Q: How can a nanobody grip a site where greasy strand residues lie among charged and polar ones? The target is a lipocalin-like domain-containing protein from Saprospirales.

Target sequence: MIMKYQLILLALIALSSCQKANDKNPMLYGKWQGTEWLIMDKPSDIDASQVHFEFKEEGAYSASFGSQNQSGIWRTDKDKLYTTETGKQEIMVKLLKVDAAVLEFEMNRGGQKEILKLAKQ

Starting nanobody: QVQLVESGGGLVQPGGSLRLSCAASGSSLLIDIMGWYRQAPGEQRESVASMARDGTTNYADSVKGRFTISRDNAKNTVALQMNSLKPEDTAVYYCHAKVEIIGFTLDYWGQGTQVTVSS

Backbone model:
Amino acid sequence: MIMKYQLILLALIALSSCQKANDKNPMLYGKWQGTEWLIMDKPSDIDASQVHFEFKEEGAYSASFGSQNQSGIWRTDKDKLYTTETGKQEIMVKLLKVDAAVLEFEMNRGGQKEILKLAKQ
Amino acid sequence: QVQLVESGGGLVQPGGSLRLSCAASGSSLLIDIMGWYRQAPGEQRESVASMARDGTTNYADSVKGRFTISRDNAKNTVALQMNSLKPEDTAVYYCHAKVEIIGFTLDYWGQGTQVTVSS
């Protein structure tokens, strides 16, 4: 009777730990540079190469767009990436593709679908 | 990357009117705020008027009731109708565009257009 109780307790602890381990997609770790920016599924004249992201295992990120910089914390939930710049509100982008070489963010700005494609550095 | 081109500046007598125009080109970026700043000799650059995409406007107190900002979101243009002009409105007027994207704030400026109010 006591042995069954201890096994049930250990299983509950293990389930809680597994849930917390899913808040960061490891495929995002490292440095990324923009390659293409699509608006309504068509190439745009936005210079995506000015965009850089770095995602760290401890949950910090840094990013730049030309001379503008930001840093803060990041997390994932399935196909969604959330970033919170220090002192600002959390924002969300959709992850269309995440693999060892390619990252694709989908966002909606003013009713327009936009996709930022990035390559691993 | 966004280029802003102003037009419509010039010399006008007190009580006169001018219309400034600005067009954004060179990028597909959706511009969140367009507006006008001005700088007189020996003074700091100050905000004059701005308009968000939803039509929300802001005016400096010194121009309220005399200046009217308008915007065409589809053409990425902004205009400033300046009526009842005064000598103290003499300045270089700069077009401004603000883009908020993926958490960044990008500010773009025109090269400016001179407005001179003198008898």

A: It must cover nonpolar surface without stranding polar groups. All structures and outcomes here are computed, not measured. Numbering runs sequentially along each chain, not by an antibody scheme. The starting design, the current lead, binds in the model through CDR1 (around positions 27–32) and CDR3 (around 100–108).

Q: Is Gly26Asn + Leu30Val + Asp32Leu predicted to bind more strongly or more weakly?

A: Far more weakly, with no reliable pose. In CDR1, Leu30 packs against target Arg109 and Asp32 forms a salt bridge with it. Leucine cannot pair with that charge, a plausible cost.

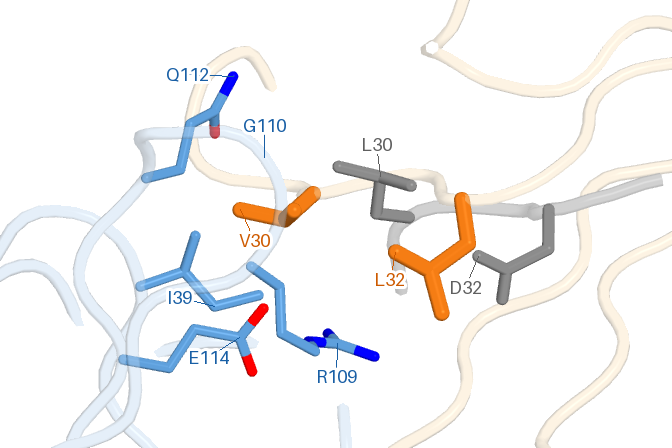
Leu30Val + Asp32Leu near target Arg109 and Gly110, with old side chains gray, new ones orange and target residues blue. The close-ups each come from a single predicted structure, whose polar contacts are dashed; the description keeps to bonds found in a majority of the models.

Q: What is the predicted effect of Gly26Arg + Ile102His + Phe104Met?

A: Decline, a steep one. No convincing pose emerges. In CDR3, Ile102 touches target Phe53 and Met107, and Phe104 covers the strand around target Phe65. Polar histidine may suit such surroundings poorly.

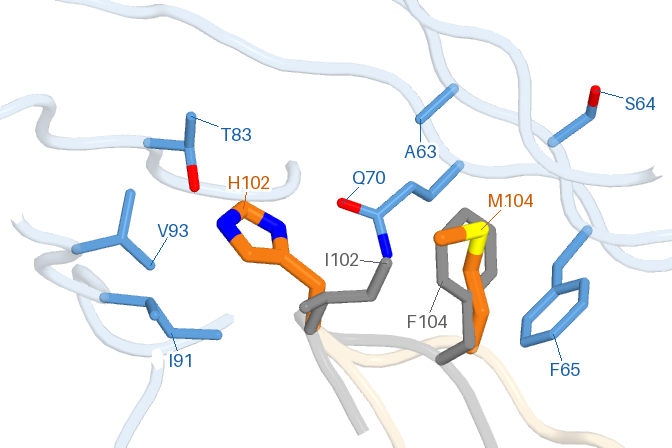
Ile102His + Phe104Met near target Phe65, Gln70 and Val93.

Q: Could Glu100Val + Ile102Phe + Gly103Asn boost binding?

A: Yes, a boost is predicted, and this becomes the current lead. The larger Phe102 keeps isoleucine's contacts and adds target Val93 and Phe105. Val100's backbone hydrogen-bonds to target Arg109, which glutamate only grazed, and Asn103 bonds to target Glu85. Any of these could contribute.

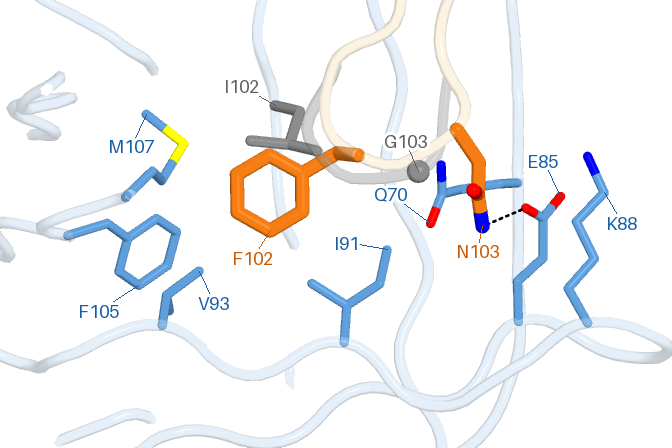
Ile102Phe + Gly103Asn near target Glu85, Val93 and Phe105.

Q: Does Ile101Val + Asn103Leu push predicted affinity up or down?

A: Up, and both replacements carry forward. The pose shifts. Val101 still rests on target Trp37 and Arg109, while Leu103 trades the Glu85 bond for a largely nonpolar pocket including target Phe53, Leu81, Ile91, Val93 and Phe105. Burying leucine there probably helps. Binder Ser28 also gains hydrogen bonds to target Asp45.

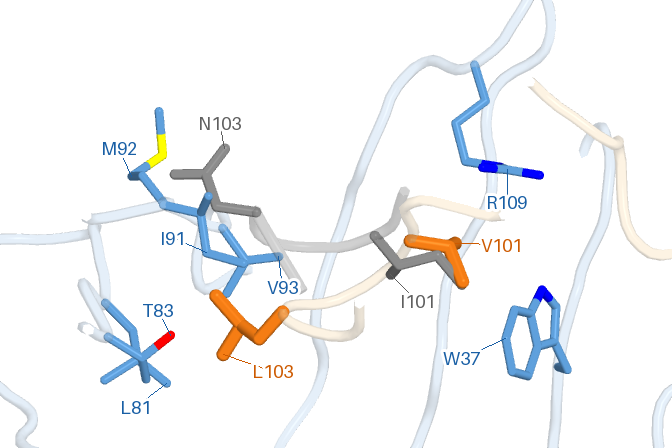
Ile101Val + Asn103Leu near target Trp37, Leu81 and Val93, with the old binder laid onto the new pose.

Q: Is Val100Gln + Asp107His expected to be stronger or weaker?

A: Neither; it is about equivalent, so the current lead stays. Both positions keep their hydrogen bonds, to target Arg109 and Gln68 respectively. These use the binder's backbone, which may explain the tolerance.

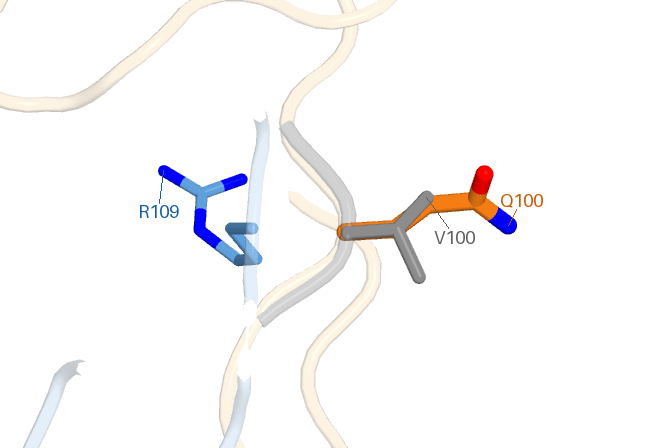
Val100Gln beside target Arg109.

Q: What is the modelled consequence of Leu30Phe + Asp32Tyr?

A: A sharp decline, without a trustworthy pose. Aromatic rings replace the leucine and aspartate holding target Arg109. Crowding or the missing salt bridge could be responsible.

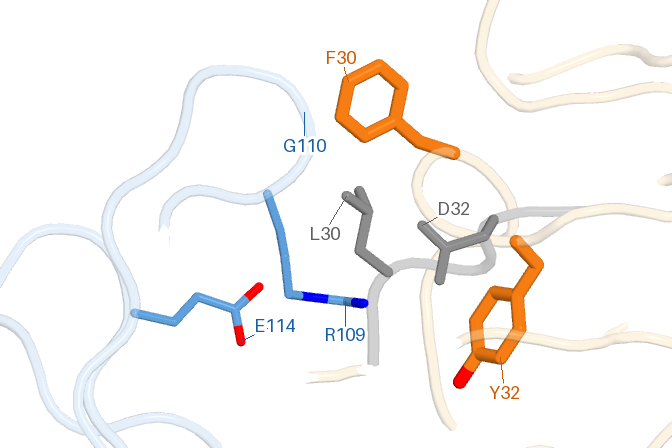
Leu30Phe + Asp32Tyr near target Arg109 and Glu114, with the variant laid onto the earlier pose.

Q: Might Leu30Ile + Phe104Trp + Asp107Phe improve binding?

A: No, predicted binding falls heavily and the placement is uncertain. Phe104 now sits against target Val51, Phe53 and Phe65, where tryptophan may be too bulky, though the other replacements cloud that reading.

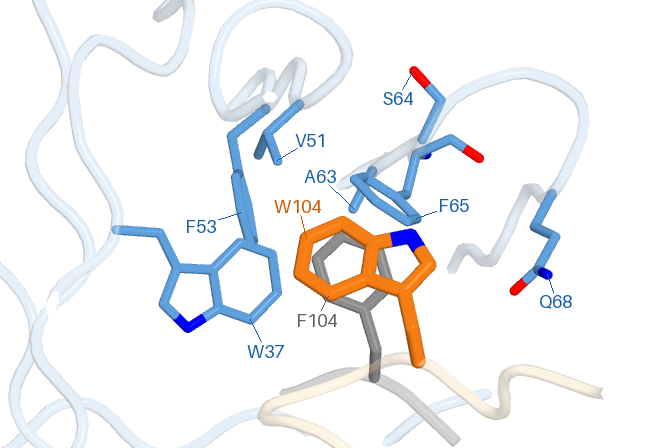
Phe104Trp near target Val51, Phe53 and Phe65.

Q: Which way does Phe104Leu + Thr105Val + Asp107His move computed affinity?

A: Up, making it the current lead. The smaller Leu104 keeps target Val51, Phe53 and Phe65 but leaves Ala63, Ser64 and Gln70. Val105 gains a backbone hydrogen bond to target Gln70, and His107 retains the one to Gln68. The loop may sit more comfortably, although no replacement is tested alone.

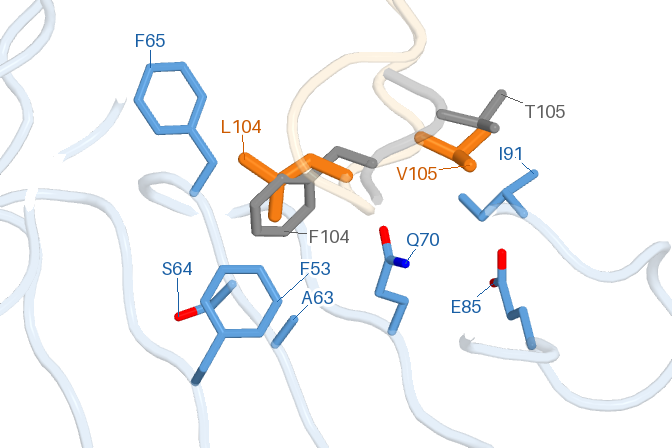
Phe104Leu + Thr105Val near target Phe53, Phe65 and Gln70.

Q: Should Ser28Arg + Leu103Ile + Tyr108Arg bind more tightly or more loosely?

A: Much more loosely, by prediction, with no dependable pose. Arginine removes the Ser28 hydroxyl that bonds to target Asp45, and isoleucine, branching nearer the backbone, may fit Leu103's pocket badly. Tyr108 has little contact to lose.

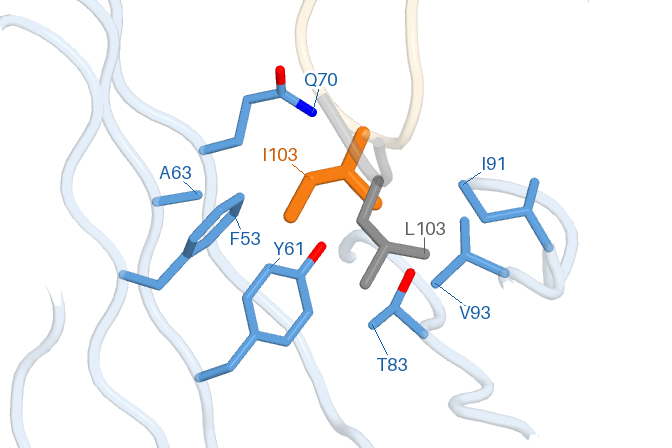
Leu103Ile near target Phe53, Thr83 and Val93.

Q: Briefly, what is predicted for Leu29Phe + Leu104Met + Leu106Met?

A: Decline. Phe29 keeps target Trp37, Ile46 and Phe65, and Met106 keeps target Phe65 and Gln68. Met104 exchanges target Phe65 for Trp37, while binder Ser28 slips off target Ile46. Such modest changes do not clearly explain the drop.

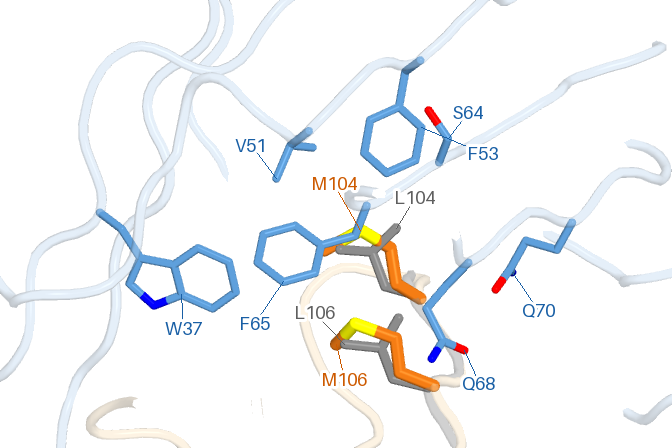
Leu104Met + Leu106Met near target Trp37, Phe53 and Phe65.

Q: Could Leu30Ile + Phe102Glu + Leu103Gly strengthen binding?

A: No, a large loss is predicted. Phe102 lies among target Trp37, Phe105, Met107 and Leu116; glutamate keeps only Phe105 of these and brings charge into greasy surroundings. Gly103 makes backbone bonds but leaves the pocket empty. Ile30 also stops packing against target Arg109. Lost nonpolar burial is a likely cause.

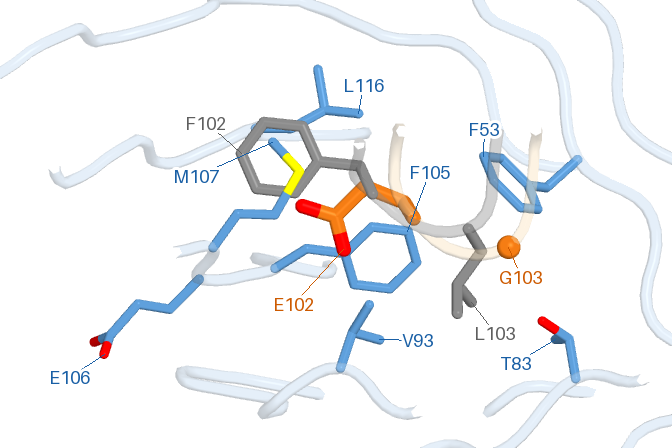
Phe102Glu + Leu103Gly near target Phe53, Phe105 and Met107.

Q: Does Val100Ile + Phe102Tyr raise or lower modelled affinity?

A: It lowers it greatly. Ile100 keeps the backbone bond to target Arg109. Tyr102 retains most ring contacts and adds hydrogen bonds to the target backbone at Glu114, Ile115 and Leu116, but binder Leu103 loses target Phe105. Burying the hydroxyl may cost more than those bonds repay, though Ile100 could share the blame.

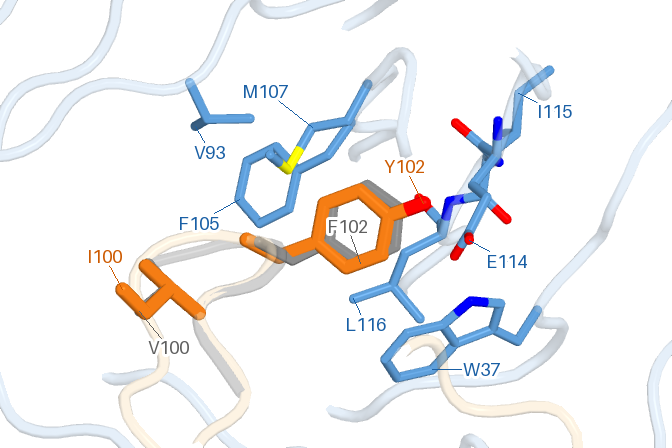
Val100Ile + Phe102Tyr near target Glu114, Ile115 and Leu116.

Q: Is Leu30Asp + Phe102Gln + Tyr108His a stronger or weaker binder in the model?

A: Far weaker, and its pose is unresolved. Polar groups replace the leucine against target Arg109 and the ring against target Phe105, probably sacrificing packing in both loops.

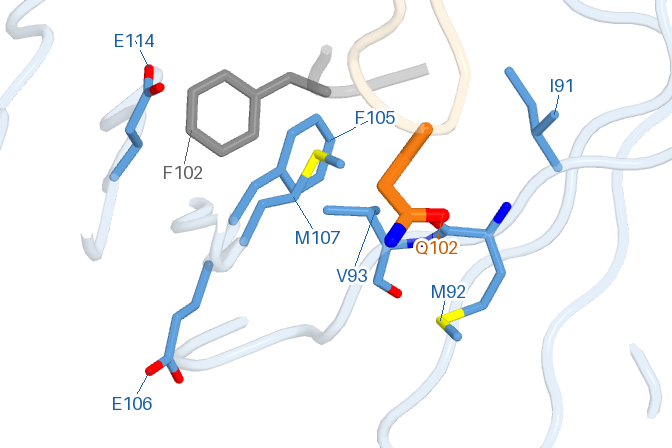
Phe102Gln near target Phe105 and Met107, with the variant laid onto the earlier pose.

Q: How would you sum up the prediction for Ser27Leu + Leu30Tyr + Leu103Ser?

A: A major decline. Leu27 finds no lasting contact, and Tyr30 still holds target Arg109. Ser103 hydrogen-bonds to target Thr83 but abandons most of the pocket, likely a poor trade. Binder Leu104 also loses target Phe65.

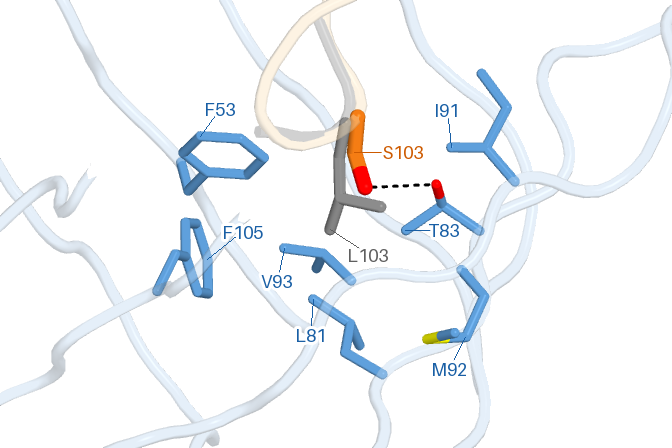
Leu103Ser near target Phe53, Thr83 and Ile91.

Q: Can Leu29Arg + Leu104Tyr + Tyr108His enhance binding?

A: No, predicted binding drops steeply, with no credible pose. Arginine puts charge where Leu29 meets target Trp37 and Ile46, and tyrosine brings a hydroxyl toward target Val51 and Phe53. Either could be unwelcome.

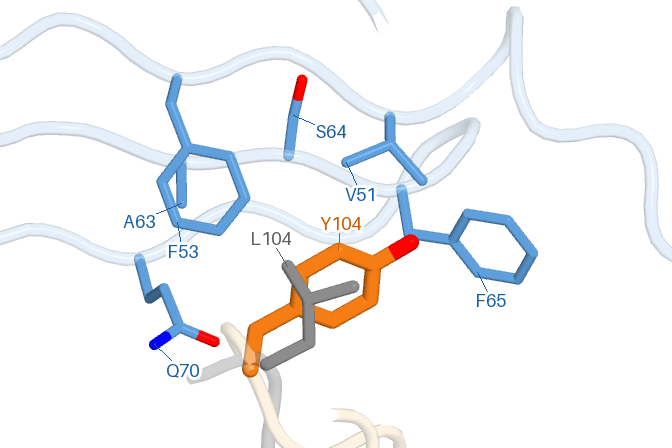
Leu104Tyr near target Val51, Phe53 and Phe65, with the variant laid onto the earlier pose.

Q: Does Leu103Arg + Leu104Arg send expected affinity up or down?

A: Far down, and the model cannot place the binder with confidence. Both leucines occupy nonpolar space around target Phe53, where stripping water from arginine would presumably be costly.

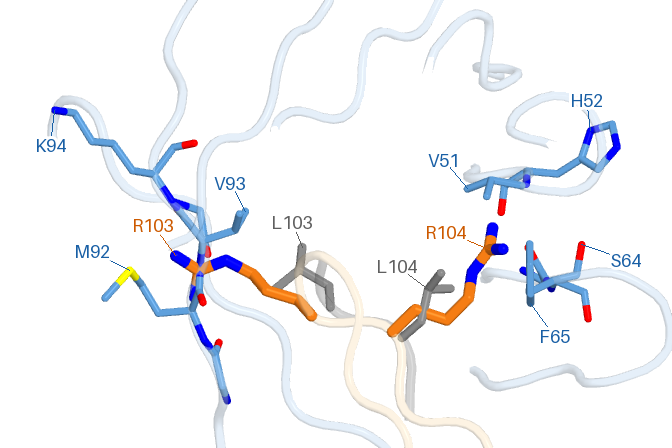
Leu103Arg + Leu104Arg near target Val51, Leu81 and Val93, with the variant laid onto the earlier pose.

Q: Is Val100Trp + Val101Gln + Phe102Tyr predicted to be stronger or weaker?

A: Much weaker, with no settled pose. It adds bulk beside target Arg109 and polar groups where Val101 and Phe102 meet target Trp37. Both Tyr102 candidates fare badly, but neither isolates it.

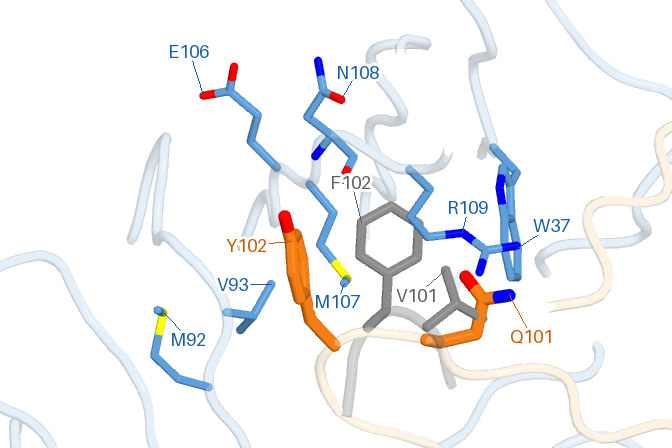
Val101Gln + Phe102Tyr near target Trp37, Met107 and Arg109, with the variant laid onto the earlier pose.

Q: Which design comes out best overall?

A: The candidate carrying Glu100Val + Ile101Val + Ile102Phe + Gly103Leu + Phe104Leu + Thr105Val + Asp107His relative to the start. It has a confidently modelled interface and far better predicted binding.

Final nanobody: QVQLVESGGGLVQPGGSLRLSCAASGSSLLIDIMGWYRQAPGEQRESVASMARDGTTNYADSVKGRFTISRDNAKNTVALQMNSLKPEDTAVYYCHAKVVVFLLVLHYWGQGTQVTVSS

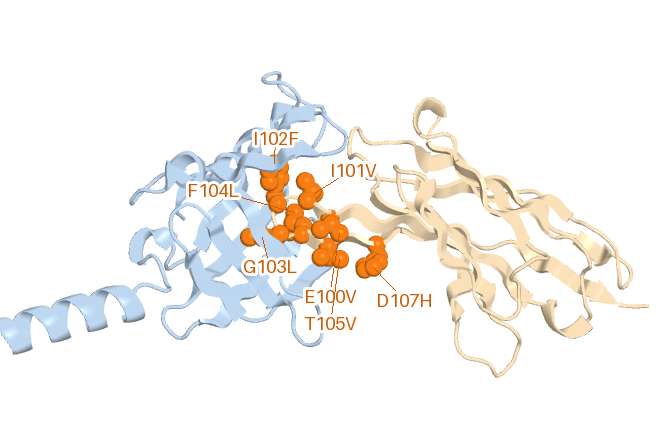
The final complex, with the target pale blue, the binder pale orange and side chains that differ from the start as orange spheres.

Q: What does this target want from a binder?

A: The predictions favor a nonpolar CDR3 core: Phe102 against target Trp37, Phe105 and Met107, Leu103 in the pocket around target Leu81 and Val93, and Leu104 against target Val51, Phe53 and Phe65. Val101 and Leu106 pack on either side. Positions 100, 105 and 107 supply backbone hydrogen bonds, and 100 and 107 appear to allow some side-chain variety.

In CDR1, they favor keeping Ser28's hydroxyl for target Asp45, Leu29 against target Trp37 and Ile46, and Leu30 with acidic Asp32 for target Arg109.

Because replacements come in groups, individual preferences are inferences. Still, the predictions argue against charged or polar side chains at 102–104, a tiny residue at 103, tryptophan at 104, and giving up nonpolar packing for extra hydrogen bonds.